Side-chain edits in a minibinder against methylmalonyl-CoA epimerase

The target was methylmalonyl-CoA epimerase from a candidate division TA06 bacterium, or possibly one domain of it: MIREMDHIGIAVENIEKAIETYTRLFGVTVDHREELSERSLEVAFLKVGDVMLELICPTSEESIVHKFLENKGEGLHHLCFKTDNVEETVQELKNQSFRLAQMPAKGAHGRIVAFLHPRDCHGVLIELAQEA

The starting design was a minibinder of 63 residues: NREEYSKRLKDKLKEKVKELVKRNPDDDDAYLIAEAVMRTIEYLDDDEVKKVIKLLDEELEEN

In silico complex, binder last:
């Protein structure tokens, strides 16, 4: 069962400008930043209430996010919702003809994650996450 | 050796991701699917990588 939103991913061309915008908009500070060198990404996390805002910025042209920005420009990249059980939720959604972009698998921080096919979600990438 | 085998599987998966994007340069969905796979790739075991390769093969056949 899908419960609540976990985080929102936003693709941006300039992470410093995006941090400035969103920290001012929400009256918050950066929670933490990471460089994901193997994926050519820099990310910044801002906590807004119980939801994290994940700002995603490519550090090279090799990044899939760079290619996303070239095609779509800046904006919403994905939404993540919490579920008690990713496998059960995915099975129920498959019975409703939702396809997967990624099957249930281990993700960051010991979570189990899955991704729905964006074609079935009006072009929005939906992530489902179960805590370990 | 097992480490070399696992690396080859992940390299194959990465190549499938690149092919999906390359064959669909104007398809926003392709870029989103590609990132969803890449976001999890370092955490996948060999059996999971094989399953994801099959998932991408099906996507490539549809496009």
């Amino acid at each position: 069962m899908i419960r609540e939103m976990d985080h929102i991913g936003i693709a941006v061309e300039n992470i410093e400008k995006a941090i400035e915008t969103y920290t001012r908009l929400f009256g918050v500070t950066v929670d933490h930043r990471e460089e994901l060198s193997e994926r050519s990404l820099e990310v910044a996390f801002l906590k807004v209430g119980d939801v994290m805002l994940e700002l995603i910025c490519p550090t090279s042209e090799e990044s899939i996010v760079h290619k996303f920005l070239e095609n779509k420009g800046e904006g919403l990249h994905h939404l993540c919702f919490k579920t008690d059980n990713v496998e059960e939720t995915v099975q129920e959604l498959k019975n409703q003809s939702f396809r997967l972009a990624q099957m249930p698998a281990k993700g960051a921080h010991g979570r189990i994650v899955a991704f729905l096919h964006p074609r079935d979600c009006h072009g929005v990438l939906i992530e489902l996450a179960q805590e370990a | 050796n097992r480490e070399e085998y696992s690396k080859r599987l992940k390299d194959k998966l990465k190549e499938k991701v690149k092919e999906l994007v390359k064959r669909n340069p104007d398809d926003d969905d392709a870029y989103l699917i590609a990132e969803a796979v890449m976001r999890t790739i370092e955490y996948l075991d060999d059996d999971e990588v094989k399953k994801v390769i099959k998932l991408l093969d099906e996507e490539l056949e549809e496009n």

The site on the target combined a helical surface bearing I64, V65 and F68, strands bearing H77, F115 and L125, and a loop running from A101 to P104. Its polar residues included E38, R39, H117 and R119. The binder met this surface mainly through helix 2, while helix 3 reached target Q102, M103 and H117.

All structures and binding outcomes described here were computed predictions, and none was measured experimentally. Each candidate was made by editing the working design, the best binder found up to that point, and replaced it only by scoring above it.

1. The edit A36->I scored below the starting design. In helix 2, the alanine had rested against target F115 and L125, whereas the isoleucine candidate could not be placed reliably on the target. A larger, branched side chain probably lacked room against these strands, however well its hydrophobicity suited them.

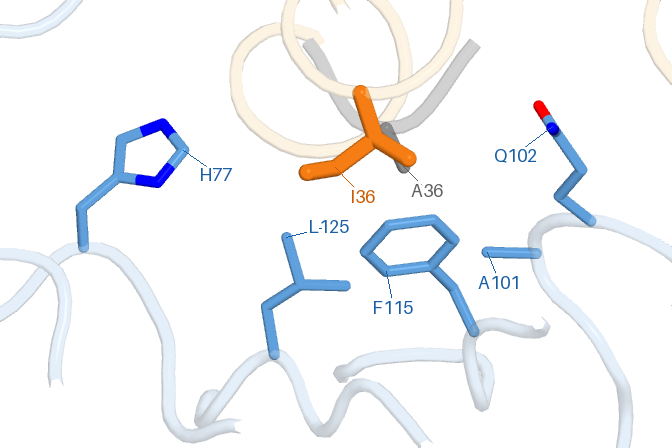
The edit A36->I near target F115 and L125, with the old side chain in gray, the new one in orange and target residues in blue. These views use one predicted model apiece and draw its polar contacts as dashes; the text goes by what most predictions agree on, which may be fewer bonds.

2. With D26->Q, the candidate scored about level with the starting design and was set aside. Aspartate and glutamine alike only grazed target N71 from this binder loop, suggesting that the negative charge contributed little.

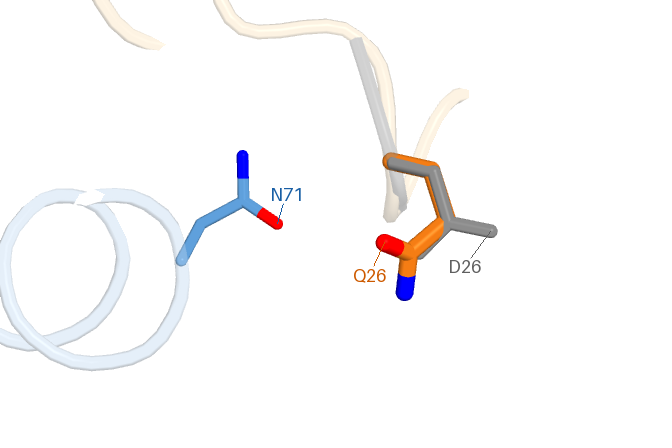
The edit D26->Q beside target N71.

3. Together, L55->Y and E59->K made a poorer predicted binder. In helix 3, L55 had lightly brushed the target from L100 to M103, and E59 had formed a hydrogen bond with target H117. The edited complex was too uncertain to interpret, so the added aromatic bulk, the charge reversal or both could have been responsible.

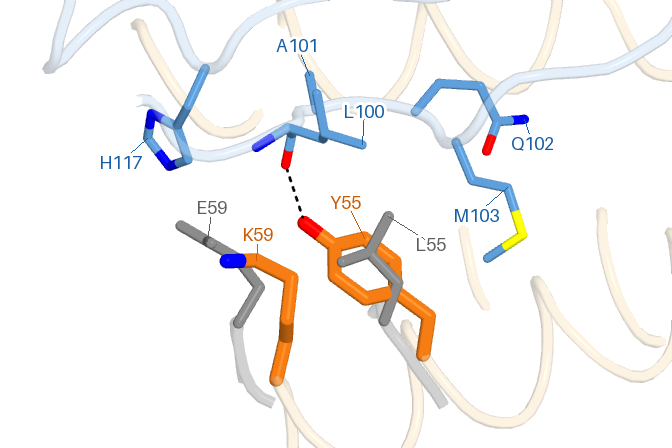
The edits L55->Y and E59->K with target L100 to M103 and H117.

4. A candidate combining A36->V, K51->W and E62->Y scored below the starting design. Binder A36 had contacted target F115 and L125, binder K51 had lain against target M103, and binder E62 had formed a salt bridge with target R99. No dependable arrangement emerged afterwards. Crowding at position 36 would agree with the first candidate, but the three effects could not be separated.

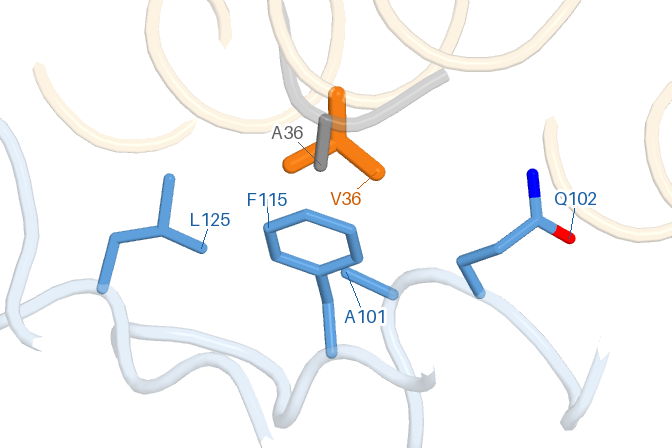
The edit A36->V among target A101, Q102, F115 and L125.

5. K18->Y gave a better predicted binder, which became the working design. The lysine in helix 1 had made no lasting contact with the target. Tyrosine lay against target I64 and K67 and formed a hydrogen bond to the backbone of target E62, while binder D29 gained packing with target R119. The ring and its hydroxyl plausibly helped by drawing more of helix 1 into the interface.

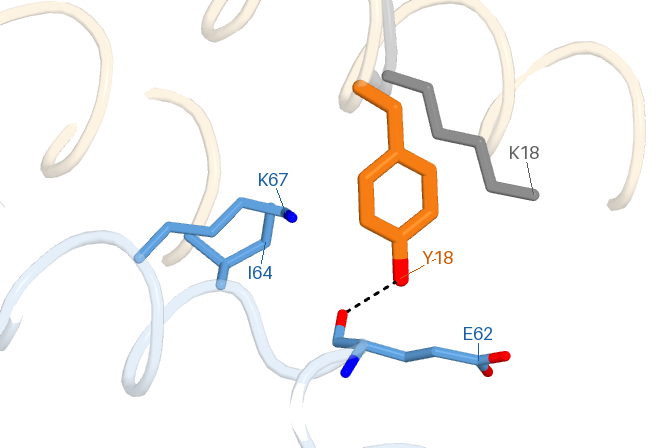
The edit K18->Y with target E62, I64 and K67.

6. Reversing a charge in helix 3 with K51->E left predicted binding essentially unchanged, and the edit was not kept. Both side chains leaned on target M103, probably through the methylene groups that lie behind either charged tip.

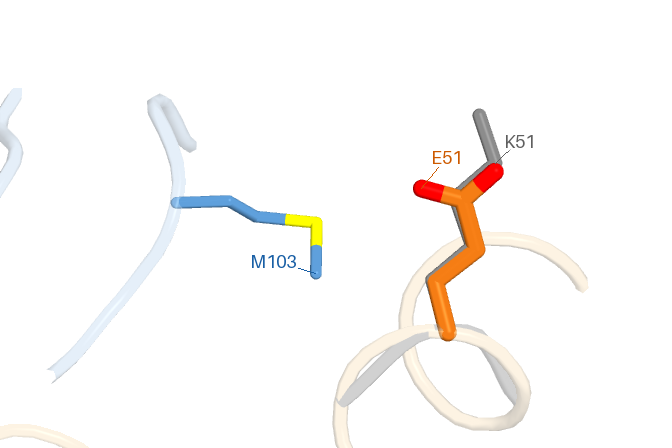
The edit K51->E beside target M103.

7. The candidate bearing E59->A scored far below the working design. The hydrogen bond from helix 3 to target H117 disappeared, and alanine made no persistent contact in its place. Binder D29 gained contact with that histidine, evidently without compensating. The carboxylate therefore appeared to be an important polar anchor for helix 3.

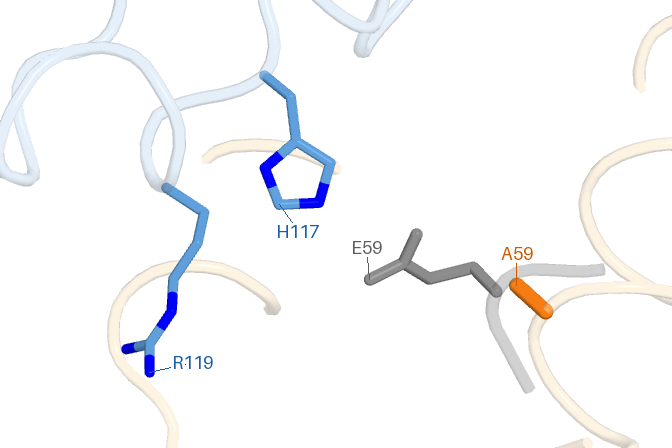
The edit E59->A with target H117 and R119.

8. The pair R39->Q and E48->Q scored on a par with the working design and was not adopted. Binder R39 had formed a salt bridge with target E54, but also sat near the like charge of target R39. Glutamine removed both interactions while still lying against target R39 and F115, perhaps an even trade. Binder position 48 exchanged its contact with target M103 for a faint one with P104 and A105.

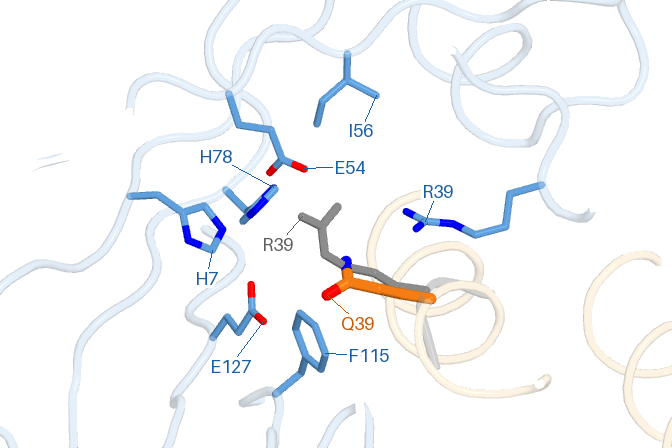
The binder edit R39->Q with target residues including R39, E54 and F115.

9. L32->I produced a far poorer predicted binder. From helix 2, leucine had nestled among target F68, H77, P118 and L125; with isoleucine, the position of the binder became uncertain. The two residues are isomers of similar hydrophobicity, so shape was the likely cause, with branching next to the backbone fitting this pocket badly.

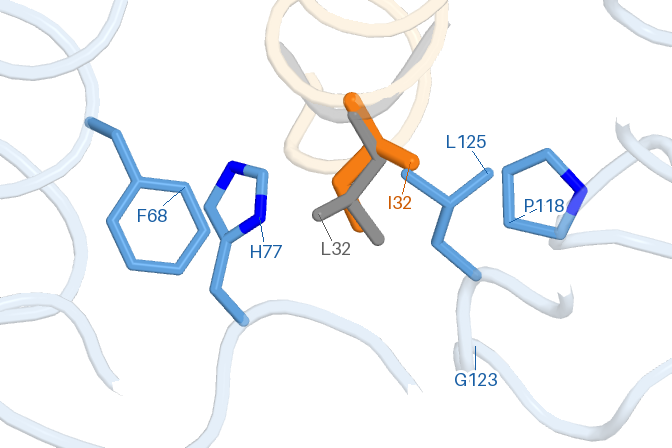
The edit L32->I among target F68, H77, P118 and L125.

10. The edit D26->K made no appreciable difference to predicted binding and was dropped. In the working design the aspartate had no consistent target partner, and lysine only skimmed target N71. Negative, neutral and positive side chains had thus fared alike at this loop position.

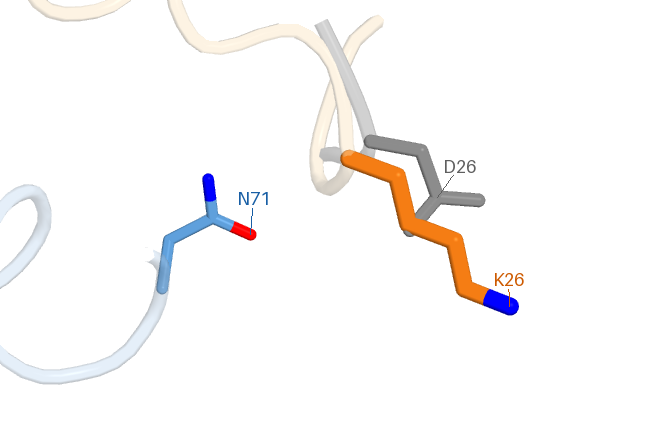
The edit D26->K beside target N71.

11. Combining Y31->I with R39->Q yielded a candidate that scored above the working design, and both helix 2 edits were carried forward. Isoleucine kept the tyrosine's contacts with target K67 and F68 but not N71, which now formed a hydrogen bond with the backbone of binder P25. Glutamine again removed both the like-charge pairing with target R39 and the salt bridge to target E54. Elsewhere, binder K14 gained a salt bridge with target E38, while binder Y18 lost its hold on target E62 and K67. The level result of candidate 8 hinted that Y31->I mattered, but neither edit was tried alone.

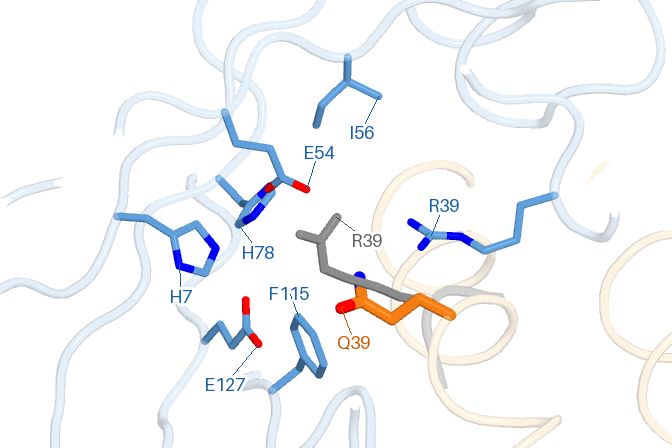
The binder edit R39->Q near target R39, E54, F115 and E127.

12. With K14->R, the candidate roughly matched the working design, so lysine stayed. Its salt bridge from helix 1 to target E38 gave way to a glancing contact by arginine, which suggested that this charge pair added little.

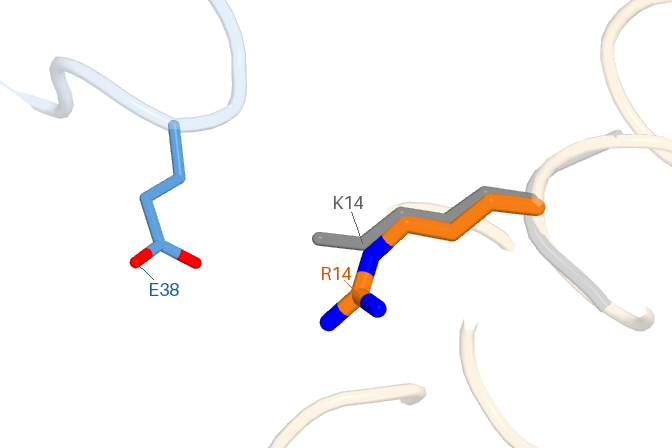
The edit K14->R beside target E38.

13. D26->K and V37->K together resulted in a poorer predicted binder. Position 26 remained at the fringe of target N71. In helix 2, valine had scarcely reached target A101 and Q102, whereas lysine formed a hydrogen bond to the A101 backbone. Binder T40 gained contact with target A105, but binder D27 lost its salt bridge to target R119, D29 its packing on that arginine, and Q39 its contact with target F115. In this combination, the losses may have outweighed the gains.

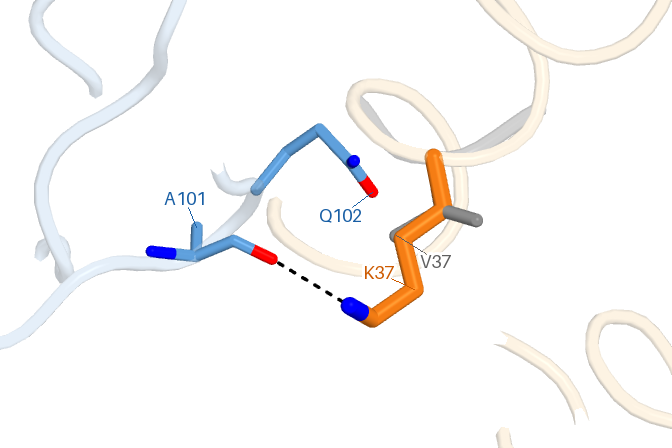
The edit V37->K with target A101 and Q102.

14. The edits L13->A, V37->K and Y43->G scored above the working design, and all three were retained. Neither residue at position 13 in helix 1 engaged the target steadily, and K37 again bonded to the backbone of target A101. In the loop after helix 2, tyrosine had lain along target K106 to A108; glycine instead made a backbone-to-backbone hydrogen bond with K106. Binder T40 gained packing against target Q102, A105 and F115, although the D27 salt bridge was again lost. A small, flexible residue may have let the loop settle closer, but the gain could be assigned only to the combination.

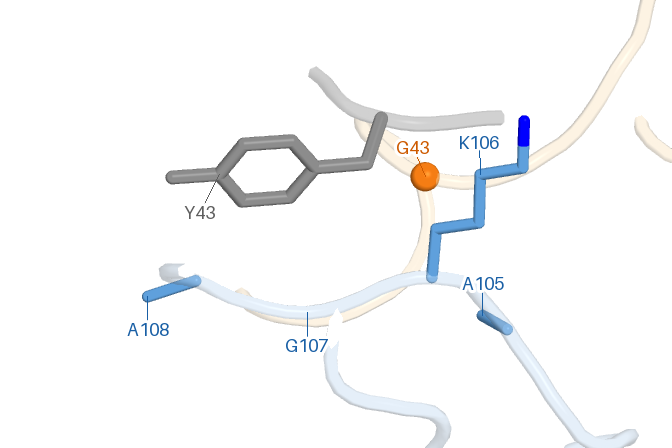
The edit Y43->G alongside target A105 to A108.

15. T40->V scored below the working design. Threonine, near the end of helix 2, had formed a hydrogen bond with target Q102 and rested against Q102, A105 and F115. Valine, similar in size but without a hydroxyl, lost that bond and the F115 contact. The backbone bond of binder G43 and the contacts of binder L44 with target M103 and A105 also vanished, suggesting that the hydroxyl helped position the adjoining loop.

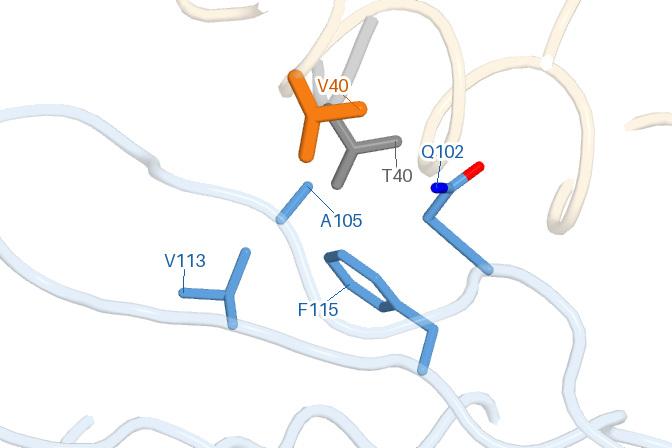
The edit T40->V among target Q102, A105, V113 and F115.

16. Introducing L55->E gave a better predicted binder, which became the working design. Neither leucine nor glutamate held a steady target contact from this helix 3 position, so the contacts did not explain the gain.

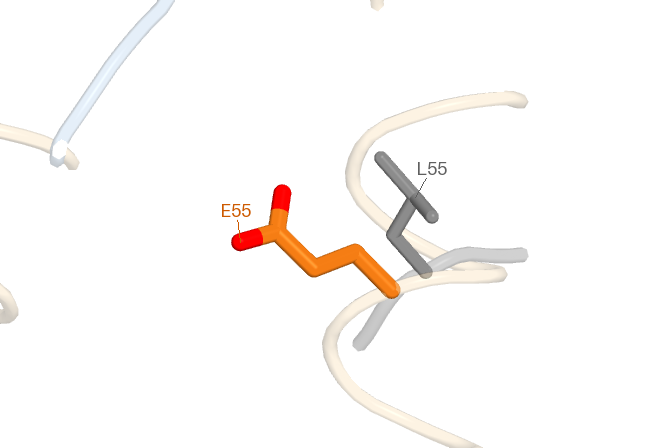
The edit L55->E, with no target residue near enough to be drawn.

17. The candidate with E35->P and A36->G scored far below the working design. Proline touched target I64, V65 and H77 but lost the glutamate's salt bridge with target R39, and glycine kept only a trace of the alanine's contact with target F115. Both new residues also tend to destabilize helices. Lost contacts and a weakened helix 2 were each plausible causes, and neither edit could be singled out.

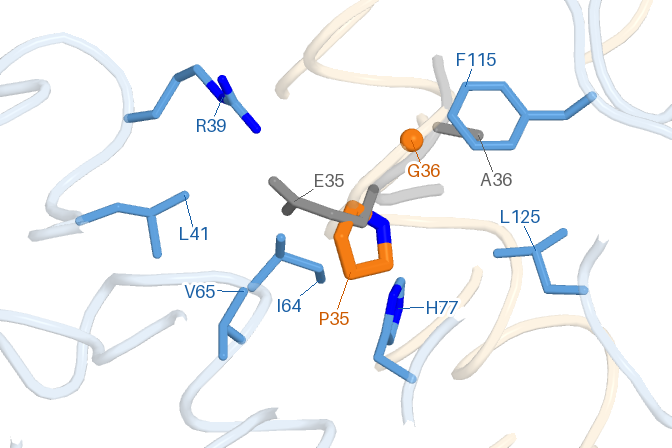
The edits E35->P and A36->G with target residues including R39, V65, H77 and F115.

The best design was candidate 16, which scored far above the start and had a confidently predicted interface. It carried L13->A, K18->Y, Y31->I, V37->K, R39->Q, Y43->G and L55->E, giving the sequence: NREEYSKRLKDKAKEKVYELVKRNPDDDDAILIAEAKMQTIEGLDDDEVKKVIKELDEELEEN

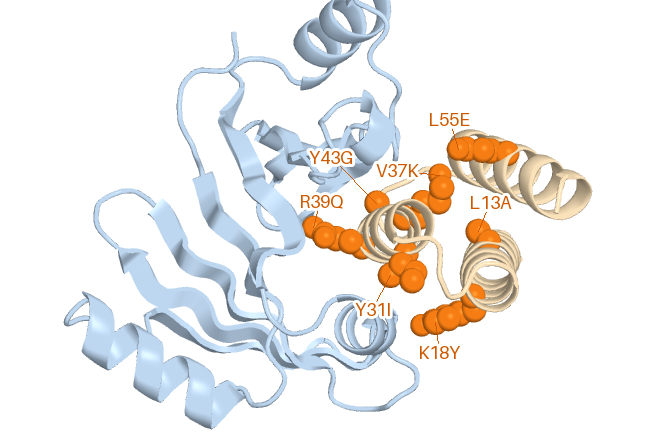
The final complex, with the target in pale blue, the binder in pale orange and side chains that differ from the start as orange spheres.

Overall, the predictions favored a closely fitted helix 2. This meant leucine at binder position 32 for the pocket of target F68, H77, P118 and L125, a small alanine at 36 against target F115, and threonine at 40 to offer target Q102 a hydroxyl. Binder E35 supplied a counter-charge to target R39, though it was never edited alone. On the flanking helices, the predictions favored tyrosine at 18, against target I64, and glutamate at 59, whose hydrogen bond to target H117 appeared in earlier designs but was not among the final contacts.

Binder I31 with Q39, and A13 with K37 and G43, were supported only as groups, and E55 was favored without an evident partner. Binder positions 14, 26 and 51 tolerated the single edits tried. The predictions argued against branching next to the backbone at 32 or 36, removing the polar group at 40 or 59, and placing proline and glycine together in the middle of helix 2.